The target is a nuclear transport factor 2 family protein from Sporichthya.

Target sequence: MSMPAVLEDFFAAIEKRDVEAMSACFTEDATYATAVPLPALVGREAIVTMFGSLLGAVGSARFEIVGYTVDGDRVWTERIDHFTFGDRPVAIECMGVFELVEGDRIKAVRDYVDMNTWRERKGA

Starting nanobody, numbered sequentially along the chain: DVQLVESGGGLVQPGGSLRLSCAASESIEDLYQIAWYRQGPGEQRELVAVILIFGVTNYADSVKGRFTISRDNAKNMVYLLMSNLRPEDTAVYYCNRLDHKPWGQGTQVTVSS

In silico complex, binder last:
Amino acid sequence: MSMPAVLEDFFAAIEKRDVEAMSACFTEDATYATAVPLPALVGREAIVTMFGSLLGAVGSARFEIVGYTVDGDRVWTERIDHFTFGDRPVAIECMGVFELVEGDRIKAVRDYVDMNTWRERKGA
Amino acid sequence: DVQLVESGGGLVQPGGSLRLSCAASESIEDLYQIAWYRQGPGEQRELVAVILIFGVTNYADSVKGRFTISRDNAKNMVYLLMSNLRPEDTAVYYCNRLDHKPWGQGTQVTVSS
Repeated sequence: MSMPAVLEDFFAAIEKRDVEAMSACFTEDATYATAVPLPALVGREAIVTMFGSLLGAVGSARFEIVGYTVDGDRVWTERIDHFTFGDRPVAIECMGVFELVEGDRIKAVRDYVDMNTWRERKGA
Repeated sequence: DVQLVESGGGLVQPGGSLRLSCAASESIEDLYQIAWYRQGPGEQRELVAVILIFGVTNYADSVKGRFTISRDNAKNMVYLLMSNLRPEDTAVYYCNRLDHKPWGQGTQVTVSS
């Protein structure tokens, strides 16, 4: 099964740092848990605001898809998320699940990531 | 609802330093985005610095390299360390969750010789 177009659009929007295109990928009431068990962002506006701040702080961003499985309206992804802070690259391994509405827009995301590893690699 | 109260403003000479504090009424561990804003006389409020829950920080170009935002979750505090202050940094400084309303009273910073 191929990757749903909305997810390809989302990953492309991240790399292009196109906040408007990213916003169009979500339902209005979408949730995004950026690192379970941290609480999820609730609502498209909150998601877009958080990602806008993140994308504004980095020199580049790219969600590398290592593998994925499509099971109905759920897409299970293994990723490496790449960022640069100034010229310094920082990458983090992430497992994420995307729940779609009728295969068209993202209703929920849960990302699983080792926050201690992130803190060590990010530095601070 | 988390209430954020600004303090630490004052009168300081150009080139000086000042640390602003933002005290939260409850835990800030779950707050994704906390920011400092400022509003100079007759100006619109502008974003100065933001700190995300992941420790990622971003700054307005006018303050990069001079200001440092930090958070101390154990103390429920967010700080803005301001160094090498300039007269144009004179403003009322506000701490808030990013794009959240309502605003606090703020804390006045005046940079003058």

All structures and binding outcomes here come from computation, not measurement.

## Candidate 1: F54M

F54M, in CDR2, leaves predicted affinity essentially unchanged. The binder's Phe54 rests against target Thr34 and Met50, and its backbone hydrogen-bonds to target Trp118. Methionine keeps the hydrogen bond but loses the packing, which suggests that the ring itself is dispensable. The starting design remains the current lead.

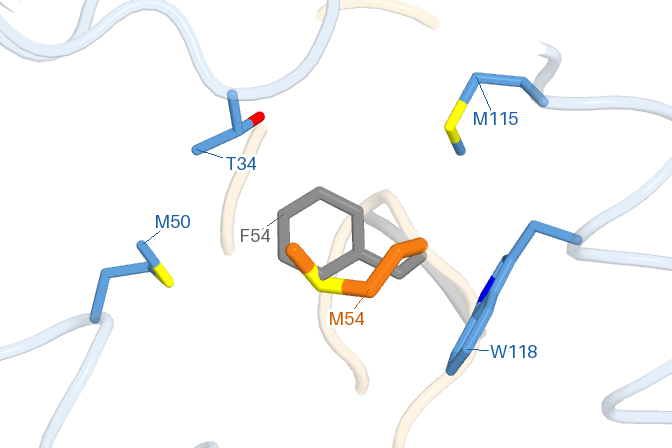
F54M near target Thr34, Met50 and Trp118, with the old side chain gray, the new one orange and target residues blue. Throughout, dashed lines are the polar contacts of just the one model drawn; some don't hold up in repeat predictions, and the text doesn't count them.

## Candidate 2: F54E

F54E brings a large predicted loss. No reliable binding arrangement emerges, so the new contacts are unknown. A carboxylate is costly to strip of water, and probably suits the largely nonpolar surroundings of target Met50 and Trp118 poorly.

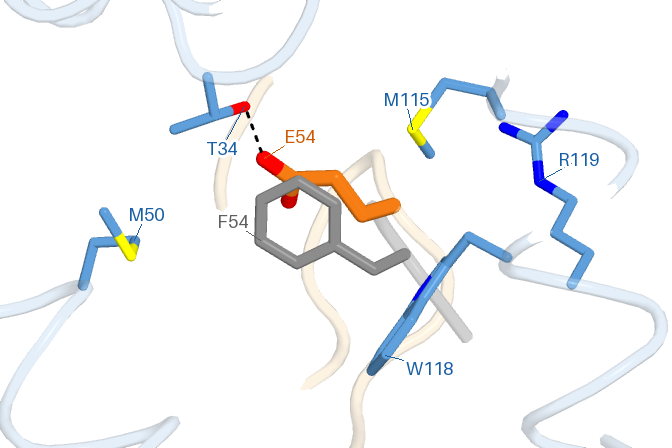
F54E with target Thr34, Met50, Trp118 and Arg119.

## Candidate 3: L52F

L52F, also in CDR2, is computed to be strongly unfavorable. The binder's Leu52 lies against Ser53 and Leu54 on a target helix, whereas the variant cannot be placed with confidence. Phenylalanine is hydrophobic too, so its size and flat shape are the likelier problem.

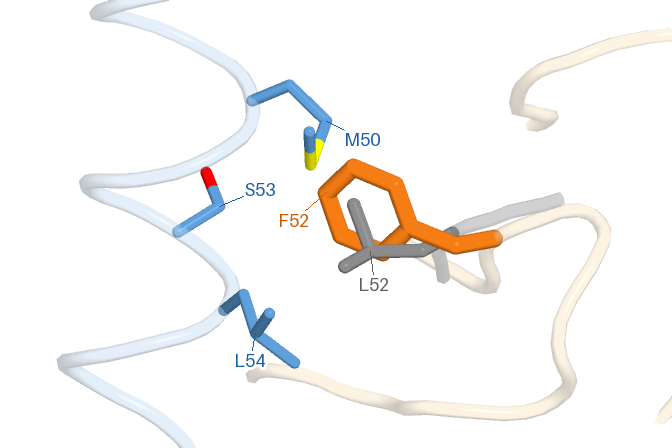
L52F beside target Met50, Ser53 and Leu54.

## Candidate 4: Q33V

With Q33V, in CDR1, predicted affinity stays about level, and the current lead stands. The binder's Gln33 contacts target Thr49 and Met50 and hydrogen-bonds to target Ser53, while valine only grazes Met50. The binder's Tyr32 gains packing with target Pro39 and a hydrogen bond to the backbone of target Thr34. Either these compensate, or the glutamine contributes little.

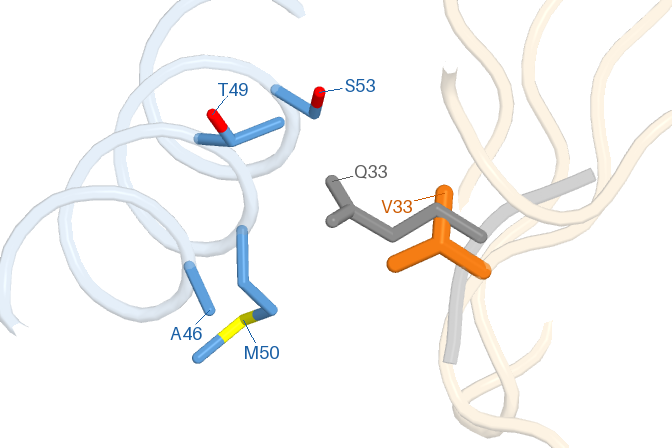
Q33V with target Thr49, Met50 and Ser53.

## Candidate 5: Y32L

Predicted affinity is lower with Y32L. The binder's Tyr32, in CDR1, touches target Thr34 and Leu41 and hydrogen-bonds to Thr34 and the Pro39 backbone. Leucine meets target Leu38 and Leu41 but has no hydroxyl to offer. Other binder contacts shift too, yet the added nonpolar packing apparently cannot replace a ring that both packs and hydrogen-bonds along this loop.

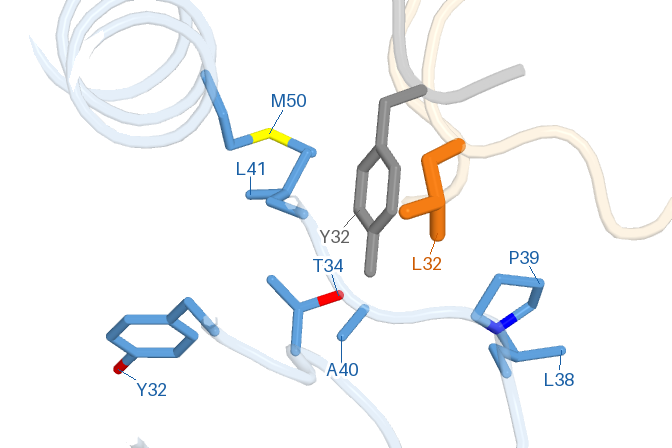
Y32L among target Thr34, Leu38, Pro39 and Leu41.

## Candidate 6: F54K

F54K is predicted to destabilize the complex. The model finds no dependable placement to compare with phenylalanine's contacts at target Thr34, Met50 and Trp118. Since methionine is tolerated and both lysine and glutamate are not, the site seems to resist charge of either sign.

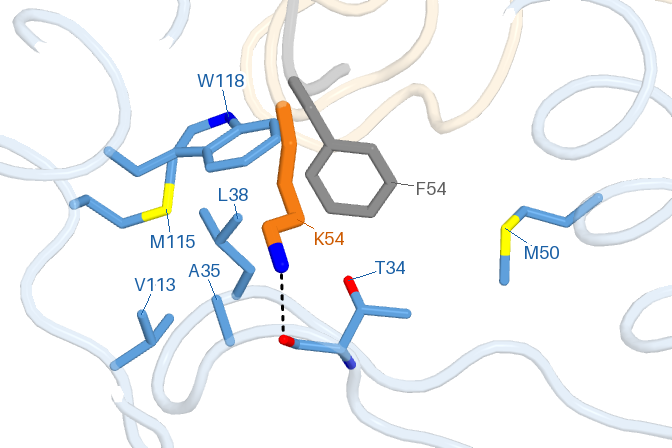
F54K with target Thr34, Met50, Met115 and Trp118.

## Candidate 7: L52P

L52P is expected to reduce affinity sharply, and the binder's position becomes uncertain. Proline has less reach than the leucine that meets target Ser53 and Leu54. It also constrains the backbone, so it may both remove packing and distort CDR2.

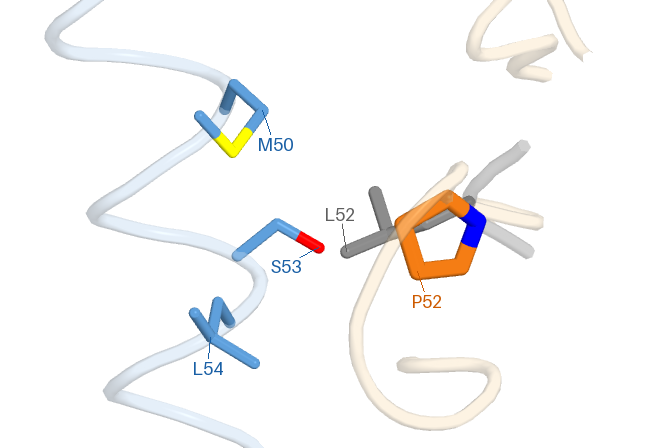
L52P next to target Met50, Ser53 and Leu54.

## Candidate 8: Q33S

Q33S gives a predicted gain and becomes the current lead. Serine gives up glutamine's contacts with target Thr49, Met50 and Ser53 and makes no lasting ones of its own, but the binder shifts. Its Asp30 leaves target Pro39 for a salt bridge with target Arg119, its Tyr32 trades contact with target Thr34 for packing on the Pro39 ring, and its Asn58 reaches target Ser53. The benefit looks indirect: a small polar residue may permit a better seating that valine does not.

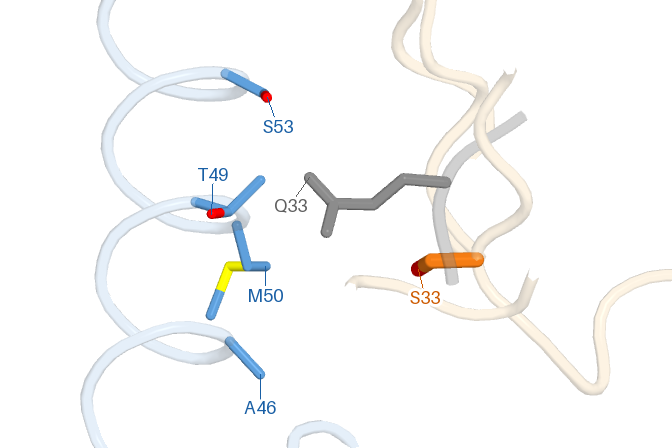
Q33S with target Thr49, Met50 and Ser53.

## Candidate 9: F54E

On the new lead, F54E lowers predicted affinity. The binder's Phe54 now sits against target Met115 and Trp118, still with its backbone hydrogen bond, whereas glutamate only brushes target Leu54, Trp118 and Lys122. Despite some new packing elsewhere, the binder loses the Asp30 salt bridge and the contact of its Val56 with target Phe85. A nearby lysine apparently does not make a negative charge welcome.

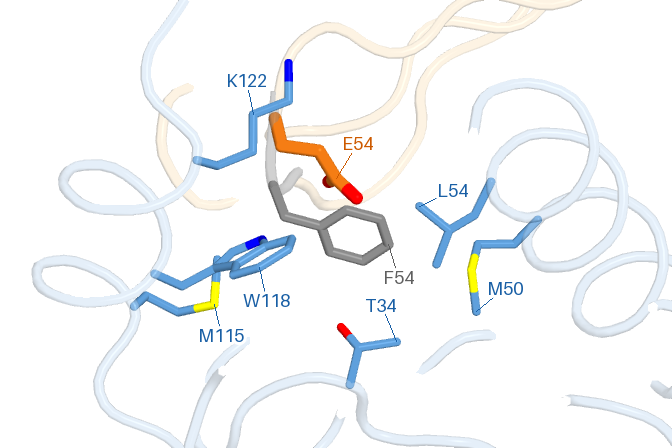
F54E with target Leu54, Met115, Trp118 and Lys122.

## Candidate 10: L52F

L52F produces a large predicted loss in this background as well. The binder's Leu52 spans target Met50, Ser53 and Leu54, and phenylalanine retains Met50 and Ser53 but misses Leu54. The binder's Tyr32 gains loop contacts, but the Asp30 salt bridge goes, along with some packing by binder Asn58 and Leu98. The ring seems to disturb the fit well beyond its own site.

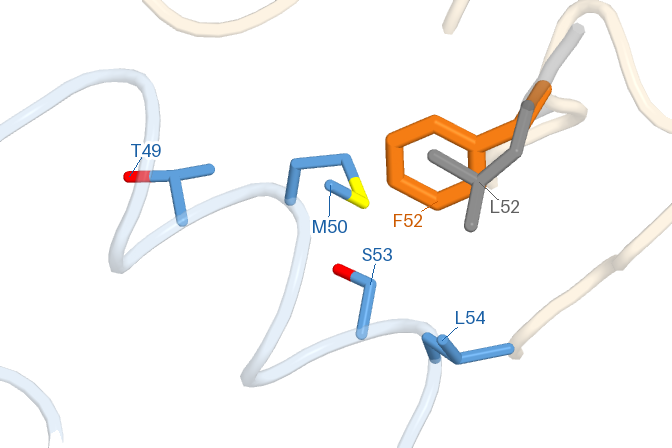
L52F against target Met50, Ser53 and Leu54.

## Candidate 11: L52Q

Predicted affinity is far lower with L52Q, and no trustworthy arrangement appears. Glutamine is close to leucine in size but would bring a polar amide to target Met50 and Leu54. Together with phenylalanine and proline, it suggests that this site needs both leucine's shape and its hydrophobicity.

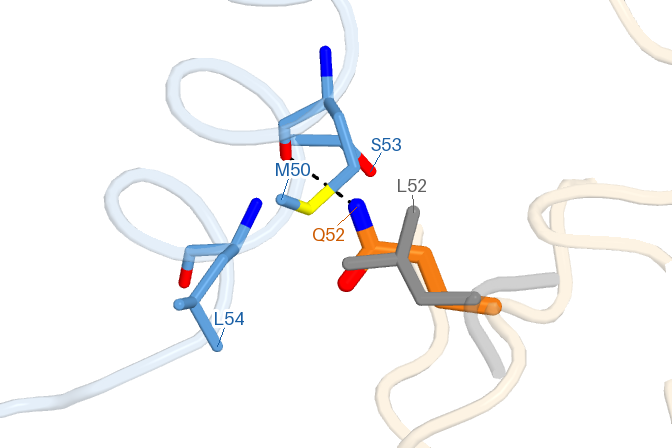
L52Q with target Met50, Ser53 and Leu54.

## Candidate 12: I34M

I34M, in CDR1, makes no appreciable difference to predicted affinity and is not carried forward. Neither side chain holds a contact with the target. The binder's Val50 gains packing with target Ser53, while its Asp99 loses both a hydrogen bond to target Thr49 and a repulsive approach to target Glu45. These indirect effects may cancel.

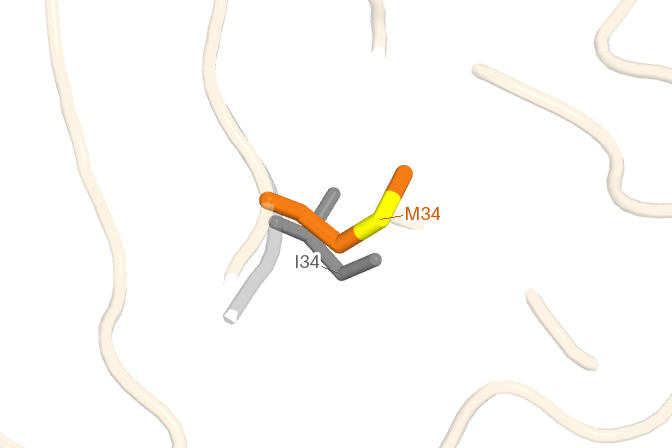
I34M, with no target residue close enough to be drawn.

## Candidate 13: L98F

L98F, in CDR3, is predicted to destabilize the complex substantially. The binder's Leu98 touches target Leu41 and Met50, and phenylalanine extends this to target Ala46 and Thr49, while the binder's Asp99 loses its hydrogen bond to Thr49. That bond also vanishes harmlessly with I34M, so the contacts do not explain the loss well. Crowding is one possibility.

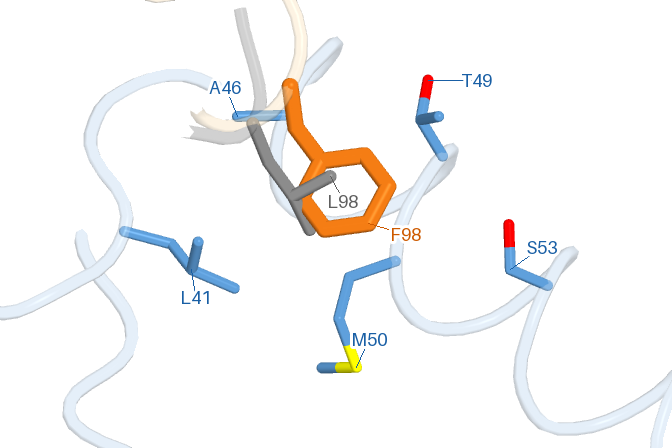
L98F among target Leu41, Ala46, Thr49 and Met50.

## Candidate 14: N58I

N58I is computed to be highly unfavorable. The binder's Asn58, in CDR2, lies along target Ser53, Gly56 and Ala57, and the variant yields no credible placement. Such small residues leave the helix backbone accessible, which may suit a compact amide better than a branched hydrocarbon.

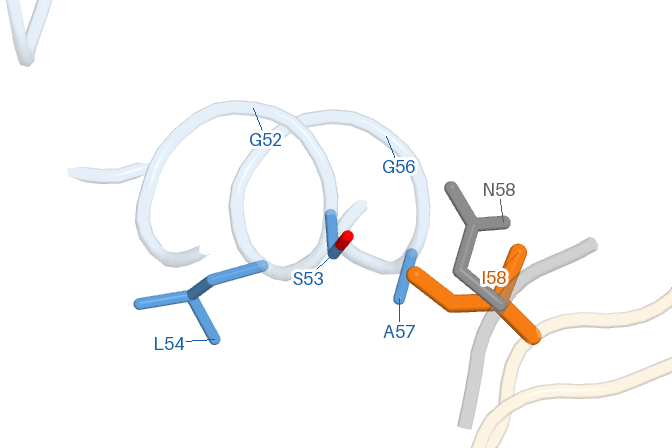
N58I beside target Ser53, Gly56 and Ala57.

## Candidate 15: V56Y

A steep predicted loss follows V56Y. The binder's Val56, in CDR2, nestles against target Leu54 and Phe85. The tyrosine variant has no well-defined binding position, plausibly because its much longer side chain overfills this hydrophobic spot.

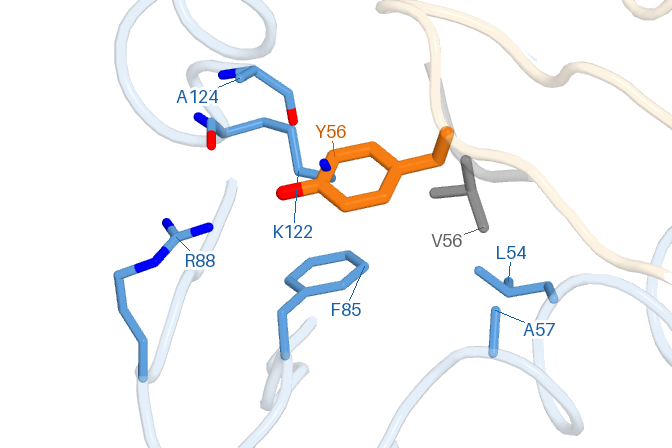
V56Y laid onto the earlier design's pose, with target Leu54, Phe85 and Lys122.

## Candidate 16: V50H

V50H is expected to reduce affinity. The binder's Val50, in CDR2, only skims target Ser53, whereas histidine presses against it and forms a hydrogen bond. The binder shifts, and its Tyr32 regains bonds to target Thr34 and Pro39, but the Asp30 salt bridge and some packing by binder Asn58 and Leu98 are lost. The local bond appears to cost the better overall seating.

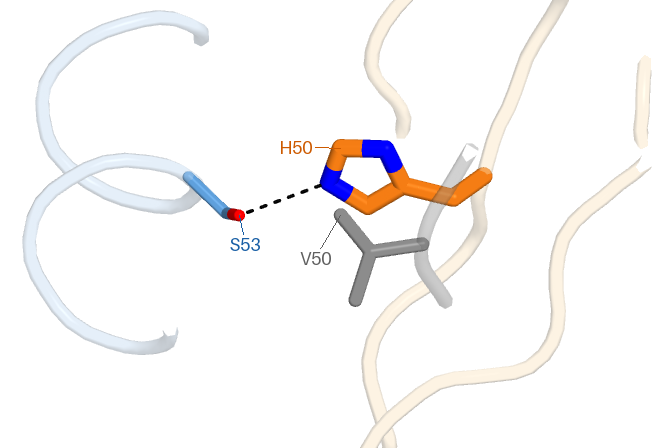
V50H next to target Ser53.

## Candidate 17: I53T

I53T, in CDR2, raises predicted affinity and becomes the current lead. Like isoleucine, threonine only lightly meets target Thr34, Leu38 and Met115, and it loses a faint contact with target Ala35. Elsewhere, binder Phe54 gains target Met50, and binder Val56 gains target Lys122. The binder's Asp99 moves away from target Glu45 and Thr49 and onto Leu41. The smaller side chain may let its neighbors settle more closely.

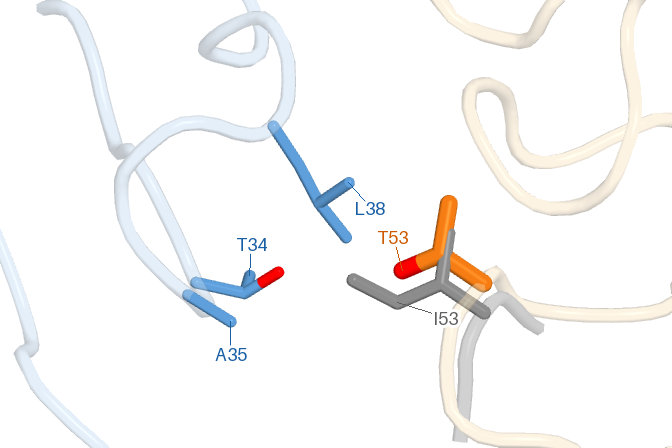
I53T with target Thr34, Ala35 and Leu38.

## The resulting design

The best design overall is Q33S + I53T, with a confidently modelled interface and much higher predicted affinity than the start.

Final sequence: DVQLVESGGGLVQPGGSLRLSCAASESIEDLYSIAWYRQGPGEQRELVAVILTFGVTNYADSVKGRFTISRDNAKNMVYLLMSNLRPEDTAVYYCNRLDHKPWGQGTQVTVSS

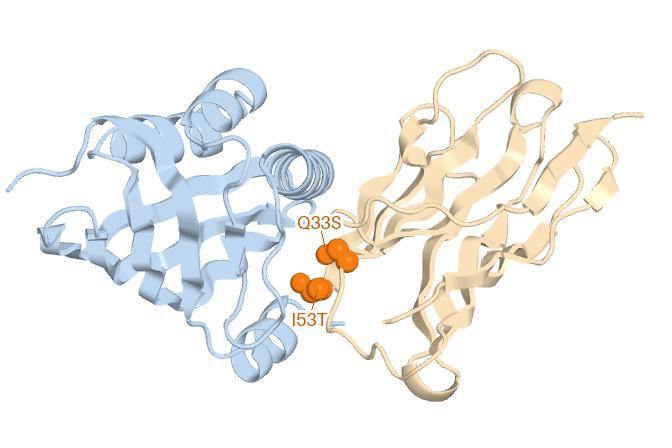
The final complex, with the target pale blue, the binder pale orange and the side chains that differ from the start as orange spheres.

## What the predictions favor

CDR2 carries the core of the interface. The predictions favor leucine at binder position 52, against target Met50, Ser53 and Leu54, and compact valine at 56, against target Leu54, Phe85 and Lys122. Position 54 suits an uncharged, hydrophobic side chain near target Met50 and Trp118, with its backbone hydrogen-bonded to Trp118. Asparagine at 58 follows the target helix and bonds to the Ser53 backbone.

Around this core, binder Leu31 and Tyr32 cover target Pro39, and tyrosine is preferred to leucine at 32 in the starting design. Binder Leu98 meets target Thr49 and Met50. The binder's Asp30 pairs with target Arg119, and its Asp99 bonds to the backbone of target Val42, though neither aspartate is tested by replacement.

Small polar residues are favored at binder positions 33 and 53, apparently because they improve contacts made by other residues. The predictions argue against charge at 54, proline or glutamine at 52, isoleucine at 58, and larger rings at 50, 52, 56 and 98, even where a ring adds contacts of its own.